Mutating a minibinder against a pyridoxamine 5'-phosphate oxidase domain protein

The target is a pyridoxamine 5'-phosphate oxidase N-terminal domain-containing protein from a Gammaproteobacteria bacterium.

Target sequence: MADVAFDDIETRLRLITDRIVWCTFATVDRSGKPRSRILHPIWEGPTGWIATGRHSHKEKHLASNPFVSLTYWDPAHEQAMIDCEASWEDGPDEKQRVWTLFGDTPPPLGYDLGMLWKDVEDPTFGLLRLRPWRISVGSLGDVMAGKPDIVCHL

Starting binder: QLVEGLSKSELIEKIKIAAESKDKAAVAKYARNFMKKVYNDGDDDDDDDDDDDDADRIIFYVIVLMQ

Predicted complex (target, then binder):
């Protein structure tokens, strides 16, 4: 396992996240059981952003346990595992900035949040901030070649 | 209004029909109302979390249609 700085993993990470786009997003419910769903993050350096429903059952999970795990994988057998602390971004200036960021990011990664929420002030609109504490990147090709996964701790 | 009276399952069906005809305005109309219904149901502490899965799948479907 090659443990590297974020600057050394970022390019390879983005080749995975920006190509695959959709991840499995795991939370822990109030009783300690894992739950998962498919979500669409965008990334600014190490920070991840997810637009989702603000008042949802994920809210209850995150209130009791803010730690989440993301998996990107596809049939090419490239993968990224991103372990994060998640929190709601409720600050109006940052919400507006990130709302604009989603719309300004080219498809398929960015999209028009207005298709789902009237505007940034829509009470049903939620913005999750993801702060990774561990990132790993690997592929089946690397495993078969005897190459270790790349890991970054933040 | 007509849209506000639709159930979650009726809204999903309307989204599918609008998407098949590439009607972005109708997709947005029905999808926004679906998000409101999920929001209103999120206050029920006894739900088994199925509504979260439905909302996230609708977000996925709308994103795919807008590409």
């Amino acid at each position: 396992m090659a443990d590297v700085a974020f600057d050394d993993i970022e390019t390879r990470l983005r080749l995975i996240t920006d190509r695959i786009v959709w991840c499995t997003f795991a939370t822990v419910d109030r009783s300690g059981k894992p739950r998962s769903r498919i979500l669409h993050p965008i990334w600014e350096g190490p920070t991840g952003w997810i637009a989702t429903g603000r008042h949802s059952h994920k809210e209850k999970h995150l209130a009791s346990n803010p730690f989440v795990s993301l998996t990107y994988w596809d049939p090419a057998h490239e993968q990224a595992m991103i372990d994060c602390e998640a929190s709601w971004e409720d600050g109006p200036d940052e919400k507006q900035r990130v709302w604009t960021l989603f719309g300004d990011t080219p498809p398929p990664l960015g999209y028009d949040l207005g298709m789902l929420w009237k505007d940034v002030e829509d009470p049903t609109f939620g913005l999750l901030r993801l702060r990774p504490w561990r990132i790993s990147v690997g592929s089946l090709g690397d495993v078969m070649a005897g190459k270790p996964d790349i890991v970054c701790h933040l | 209004q007509l849209v506000e009276g639709l159930s979650k399952s009726e809204l999903i069906e309307k989204i599918k029909i609008a998407a098949e005809s590439k009607d972005k305005a109708a997709v947005a109309k029905y999808a926004r109302n679906f998000m409101k219904k999920v929001y209103n149901d999120g206050d029920d502490d006894d739900d088994d979390d199925d509504d979260d899965d439905d909302a996230d799948r609708i977000i996925f479907y709308v994103i795919v249609l807008m590409q």

All structures and binding effects here come from computation, not measurement.

1. Problem: Do D51F and I59M make the starting binder a better predicted binder? Solution: No, it is about the same. Binder position 51 only grazes target H57 with either side chain. In helix 3, M59 keeps target L116 and trades W117 for A51, while binder V27 and A28 lose target M115. Methionine plausibly serves as another hydrophobic filler. The starting binder remains the best design so far.

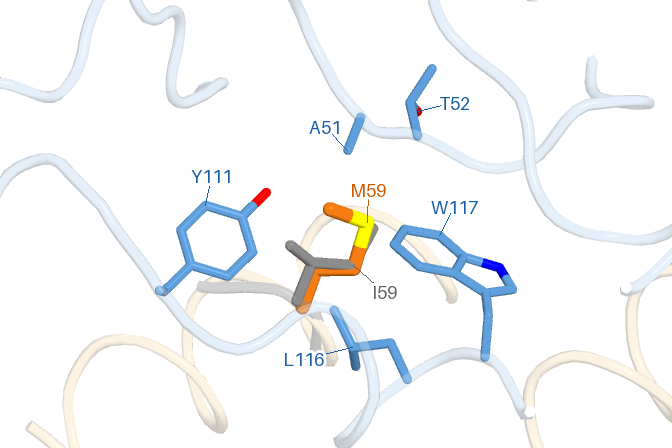
I59M near target A51, L116 and W117, with the old side chain gray, the new one orange and target residues blue. Throughout, dashed lines are the polar contacts of just the one model drawn; the text goes by what most predictions agree on, which may be fewer bonds.

2. Problem: Do A28D and D44N give the target a stronger predicted partner? Solution: No, an equivalent one. In helix 2, binder A28 rests against target M115, which the charged D28 only brushes. Loop residue 44 hydrogen-bonds to target K60 through its backbone, which asparagine does equally well. Neither mutation is kept.

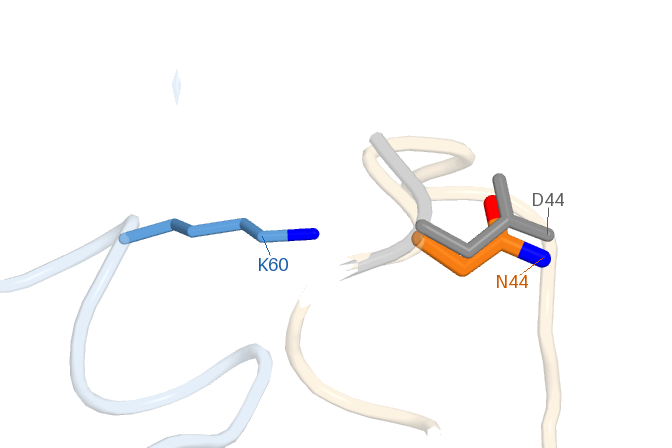
D44N beside target K60.

3. Problem: Is modelled binding worse or better with K24R and D43G? Solution: Neither; it is essentially unchanged. Binder R24 keeps the contact with target M115 and adds a salt bridge to target D112, while loop position 43 stays peripheral. A salt bridge exposed to water often earns little, which may apply here. Both mutations are dropped.

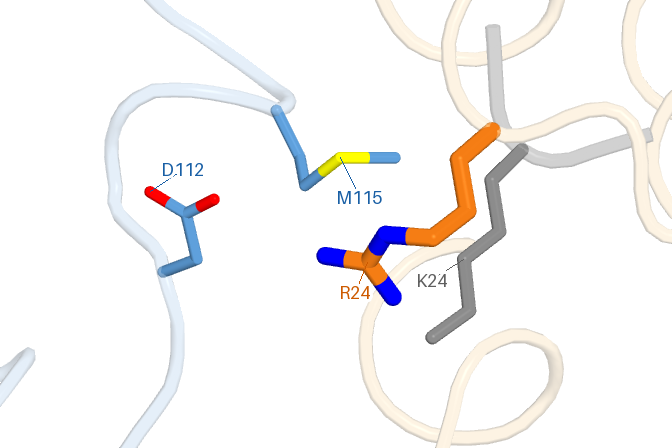
K24R with target D112 and M115.

4. Problem: What is the predicted binding consequence of D44I with D45N? Solution: None. Binder I44 keeps the backbone hydrogen bond to target K60, which position 45 still only skims. That bond evidently needs no acidic side chain. The starting binder stands.

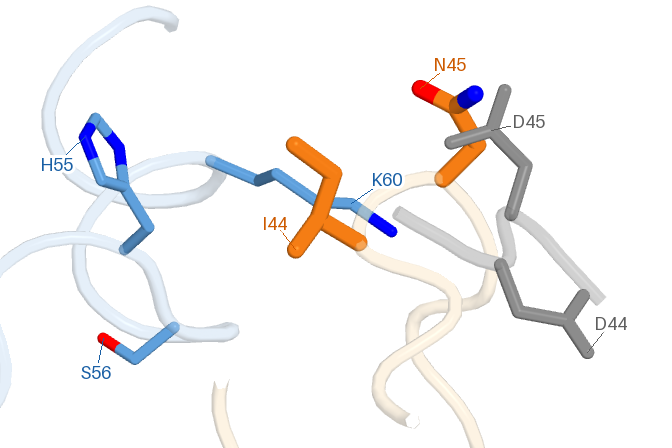
D44I and D45N near target H55, S56 and K60, with the old binder laid onto the new pose.

5. Problem: If the best design so far acquires V38Y and F60Q, which way does predicted binding move? Solution: Upward. In helix 3, binder Q60 keeps phenylalanine's contact with target W22 and also reaches target I38. Binder V38 grazes target H55, and Y38 has no lasting contact, but neighboring Y39 shifts from target H55 and P123 to G53 and S56. Either change could be responsible. Both are carried forward.

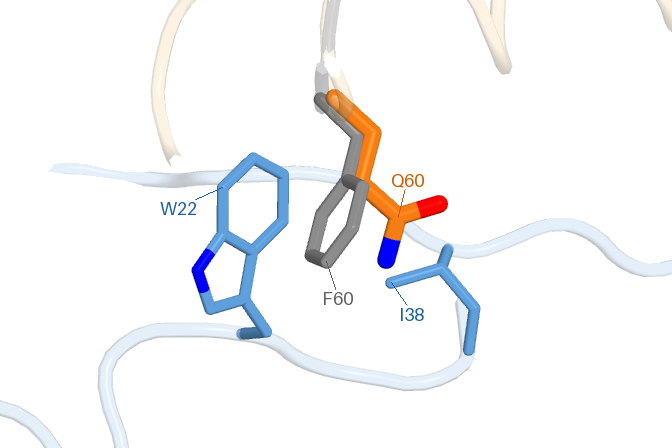
F60Q with target W22 and I38.

6. Problem: K24R with D52G is predicted to impair recognition of the target. True? Solution: True. Binder D52, in helix 3, lies against target S56 and H57 and hydrogen-bonds to the H57 backbone. Glycine loses all this and tends to destabilize helices. R24 retains the salt bridge to target D112 and was tolerated in design 3, so D52G is the likelier cause. Design 5 stays.

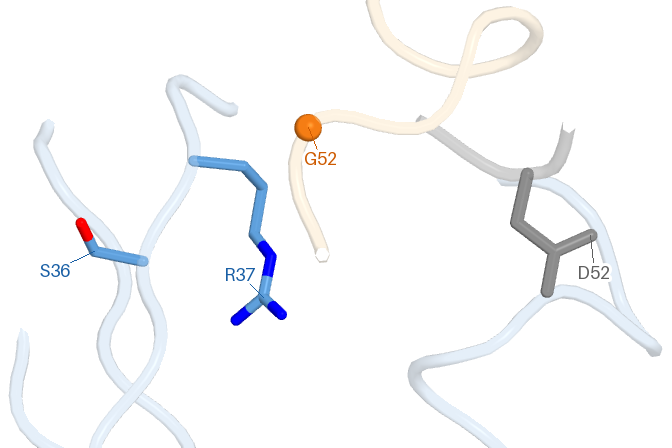
D52G near target S36 and R37, with the old binder laid onto the new pose.

7. Problem: Do K16M, D45V and I63V make a better predicted binder? Solution: Yes, they do. The binder's V45 gains a backbone hydrogen bond to target R30, and its D44 regains one to target K60. The smaller V63 still meets target W22 and Y111, and position 16 in helix 1 stays off the interface. A better-seated loop may help, though no mutation is isolated. This becomes the best design so far.

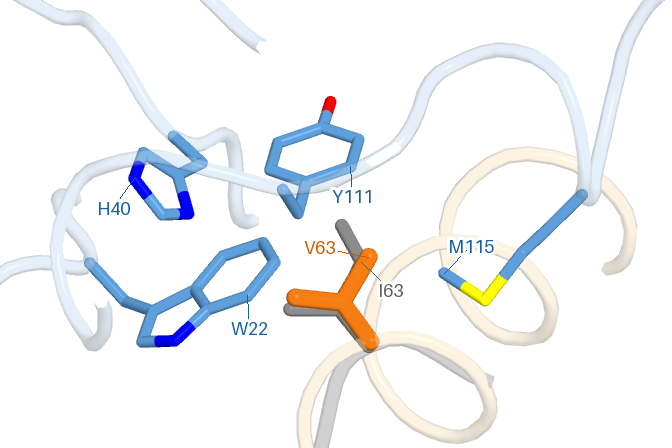
I63V among target W22, H40, Y111 and M115.

8. Problem: Do R32K, D41K and V62F give the target a stronger predicted partner? Solution: No, a far weaker one. Binder R32, in helix 2, hydrogen-bonds to the backbone of target G114 and lies along L116, W117 and K118. Lysine keeps the bond but swaps K118 for M115, and K41 loses a faint contact with target H55. F62 still meets target M115 and L116, but binder M35 and M66 lose L116 and M115 respectively, perhaps crowded by the ring. The blame cannot be divided, and all are discarded.

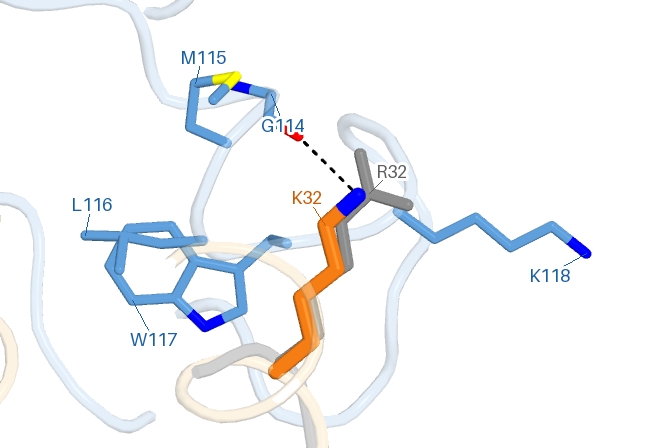
R32K beside target G114 through K118.

9. Problem: Is modelled binding worse or better with R32E and D46E? Solution: Far worse. Binder E32 loses the hydrogen bond to target G114 and only brushes L116 and K118. A carboxylate cannot donate a hydrogen bond to a backbone carbonyl as arginine can, so R32E is the probable cause. The new salt bridge from binder E46 to target R30 does not rescue the design. Design 7 stays.

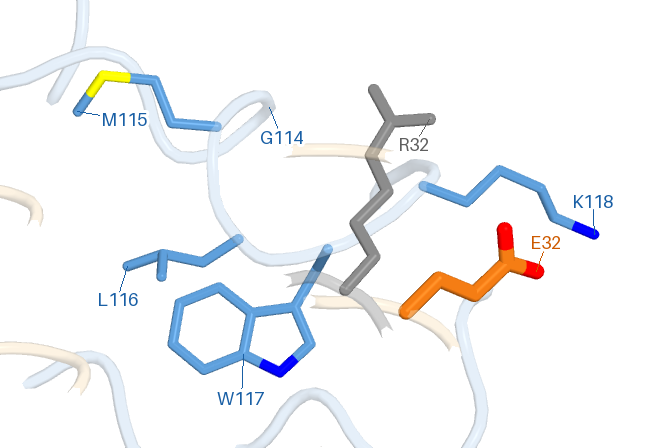
R32E beside target G114 through K118.

10. Problem: What is the predicted consequence of D47K, D52Y and Q67V? Solution: Decline. Binder K47 loses the backbone hydrogen bond to target R35, and Y52 gives up target S56 and H57. Terminal V67 touches target P107 and P108 but cannot make glutamine's hydrogen bond to the P108 backbone. The binder's D53 also loses its salt bridge to target R35. Removing acids probably suits this basic surface poorly, and nothing is kept.

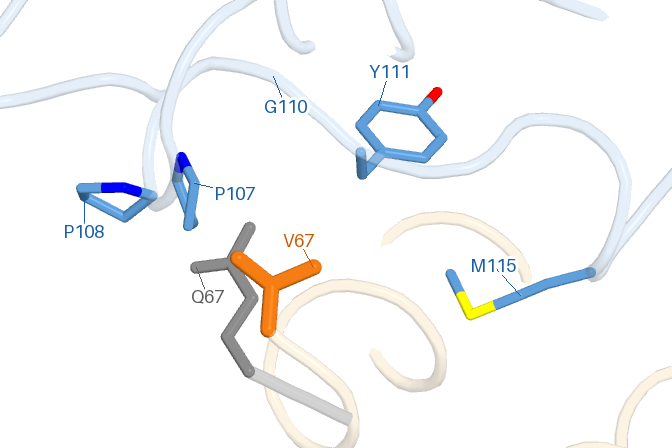
Q67V near target P107, P108 and Y111.

11. Problem: If the best design so far acquires G5Q and Q60F, which way does predicted binding move? Solution: Probably nowhere. Binder position 5 stays away from the target, and the restored F60 touches target W22 and I38 just as Q60 does. Either side chain seems to serve, which cautions against crediting glutamine alone for design 5. Q60 stays, as does G5.

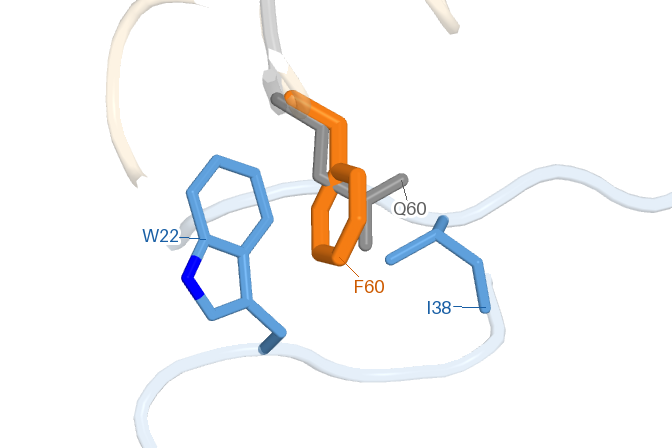
Q60F with target W22 and I38.

12. Problem: V27A with N40F is predicted to impair recognition. True? Solution: True, and severely. Shortening binder V27 leaves only a faint contact with target M115. In the loop, F40 replaces light contacts with packing and a backbone hydrogen bond to target H55, while binder D44 loses target K60 and binder Q60 loses target I38. Similar losses were tolerated earlier, so the contacts do not explain so large a drop. Both mutations are dropped.

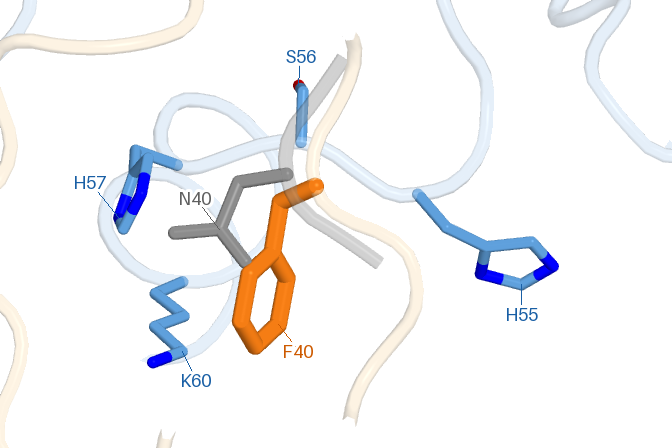
N40F near target H55, S56, H57 and K60.

13. Problem: Do D44H and V64T make a better predicted binder? Solution: Yes, they do. Binder H44 gives up the backbone hydrogen bond to target K60, and T64 in helix 3 only grazes target W22, which valine rests against. These losses do not explain the gain. Less charge repulsion within the aspartate-rich loop is one possibility, though D44N and D44I brought no gain in their designs. Both mutations join the best design so far.

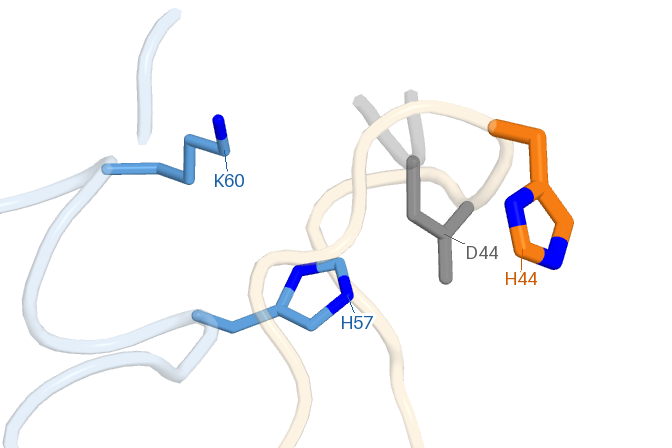
D44H near target H57 and K60.

14. Problem: Do K36E and D47E give the target a stronger predicted partner? Solution: No, a weaker one. Binder position 36 only skims target T124 either way. Binder D47, although close to the like-charged target D29, forms a salt bridge with target R30 and backbone hydrogen bonds to R35 and H57. E47 holds none of these. With lysine also losing contact here, aspartate's short shape seems to matter, beyond its charge. Design 13 stays.

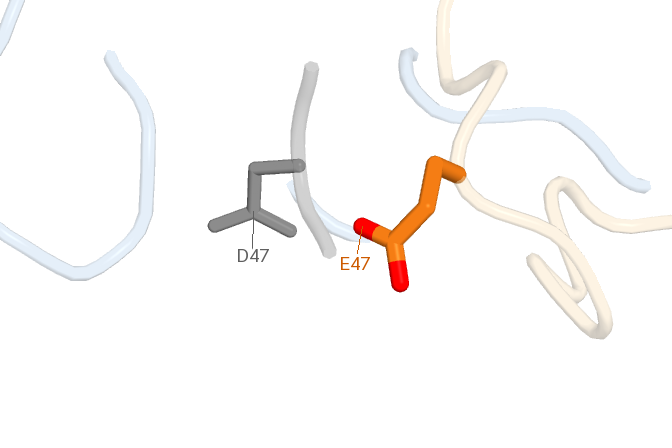
D47E, with the old binder laid onto the new pose and no target residue close enough to draw.

15. Problem: Is modelled binding worse or better with D41G and D48E? Solution: Neither. Binder G41 keeps the backbone hydrogen bond to target K60 and adds one to the H55 backbone, while E48 loses aspartate's salt bridge to target R35. Gain and loss may cancel, or both may be minor. Neither mutation is kept.

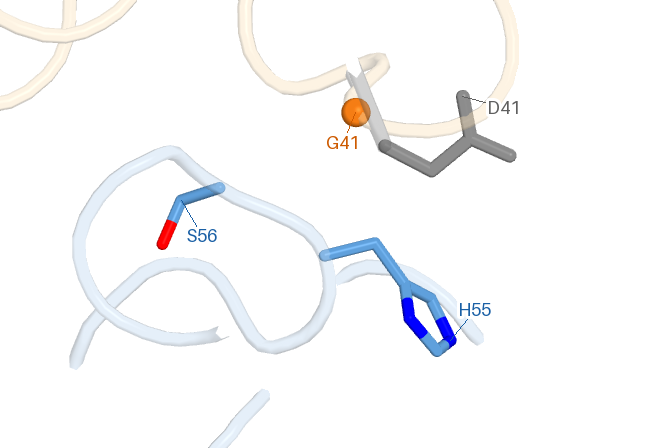
D41G beside target H55 and S56.

16. Problem: What is the predicted consequence of D50P with D52G? Solution: Decline. Binder P50 only brushes target R35 and H57, and G52 loosens the contact with target S56. The binder also loses D53's salt bridge to target R35 and Y39's hydrogen bond to target T52. Proline and glycine together may reshape the start of helix 3. Both are discarded.

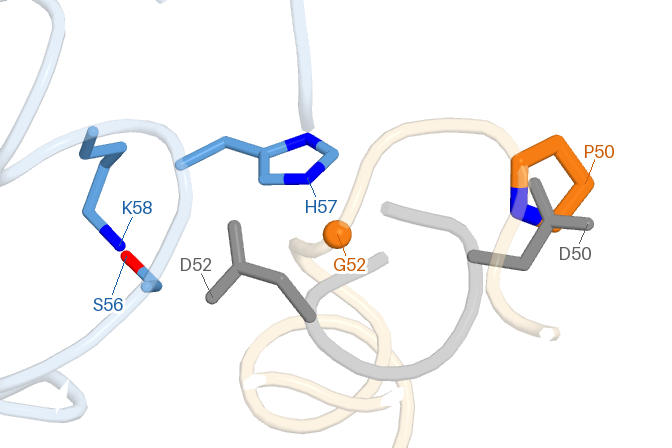
D50P and D52G near target S56, H57 and K58.

17. Problem: If the best design so far acquires Y39A and G42V, which way does predicted binding move? Solution: Downward, most likely. Binder Y39 hydrogen-bonds to target T52 and nestles against T52, G53 and S56. Alanine has neither the ring nor the hydroxyl and keeps only glancing contacts. That is the evident loss, although V42, which loses a slight touch on target K60, may also restrict the loop. Design 13 stays.

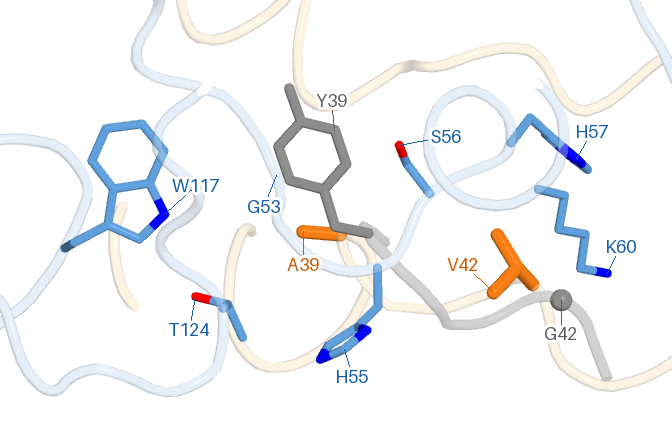
Y39A and G42V near target G53, H55, S56, K60 and T124.

18. Problem: R32H, D41E and D52G are predicted to impair recognition. True? Solution: True. Binder H32 preserves arginine's contacts and adds a hydrogen bond to the backbone of target W117. However, E41 loses the backbone bond to target K60, G52 again slackens against target S56, and binder D53 loses target R35. Glycine at 52 accompanies a decline each time, so histidine need not be the cause. None is kept.

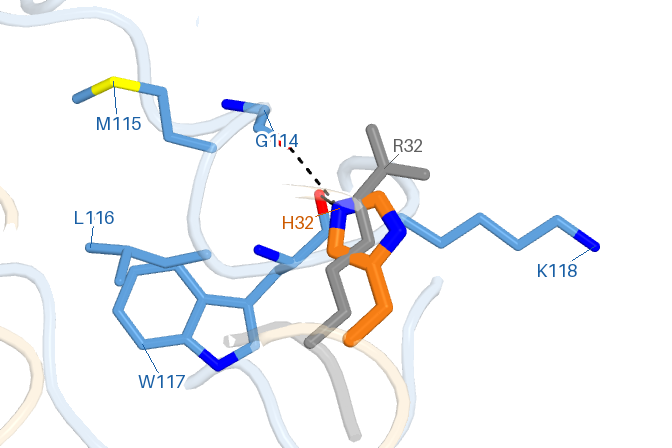
R32H beside target G114 through K118.

Design 13 is the best overall and is predicted to bind far better than the start. It carries K16M, V38Y, D44H, D45V, F60Q, I63V and V64T.

Final binder: QLVEGLSKSELIEKIMIAAESKDKAAVAKYARNFMKKYYNDGDHVDDDDDDDDDADRIIQYVVTLMQ

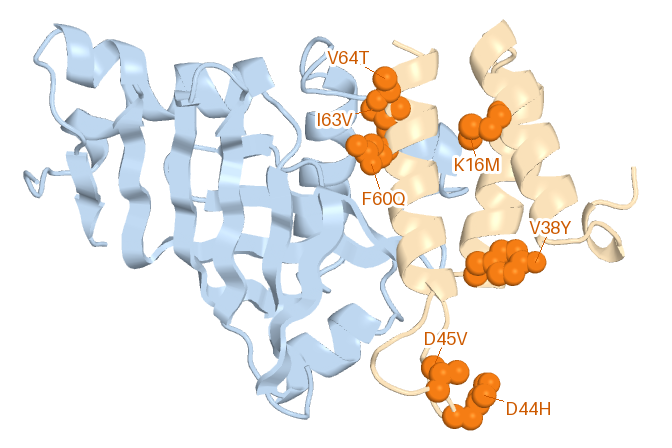
The final complex, with the target pale blue, the binder pale orange and side chains that differ from the start as orange spheres.

What does this target want? The predictions favor hydrophobic side chains at binder V27, M35, I59, V62, V63 and M66, covering target M115, L116, W117, Y111 and W22. Beside them, arginine at binder 32 reaches the backbone of target G114, and glutamine or phenylalanine at binder 60 meets target W22 and I38. Binder Y39 supplies a ring and a hydroxyl to the target's T52 region. Short acids suit the target's basic side: binder D47 pairs with R30, D53 with R35 and D56 with K58, while D52 rests against S56. Binder D53 and D56 were never varied, so their role rests on modelled contacts alone.

The predictions disfavor designs that replace binder R32, Y39, D47 or D52, add bulk at 40 or 62, or shorten V27. Since mutations always came in groups, these warnings are inferences. Binder loop positions 43 to 45 appear forgiving, and an extra salt bridge or hydrogen bond does not by itself promise better predicted binding.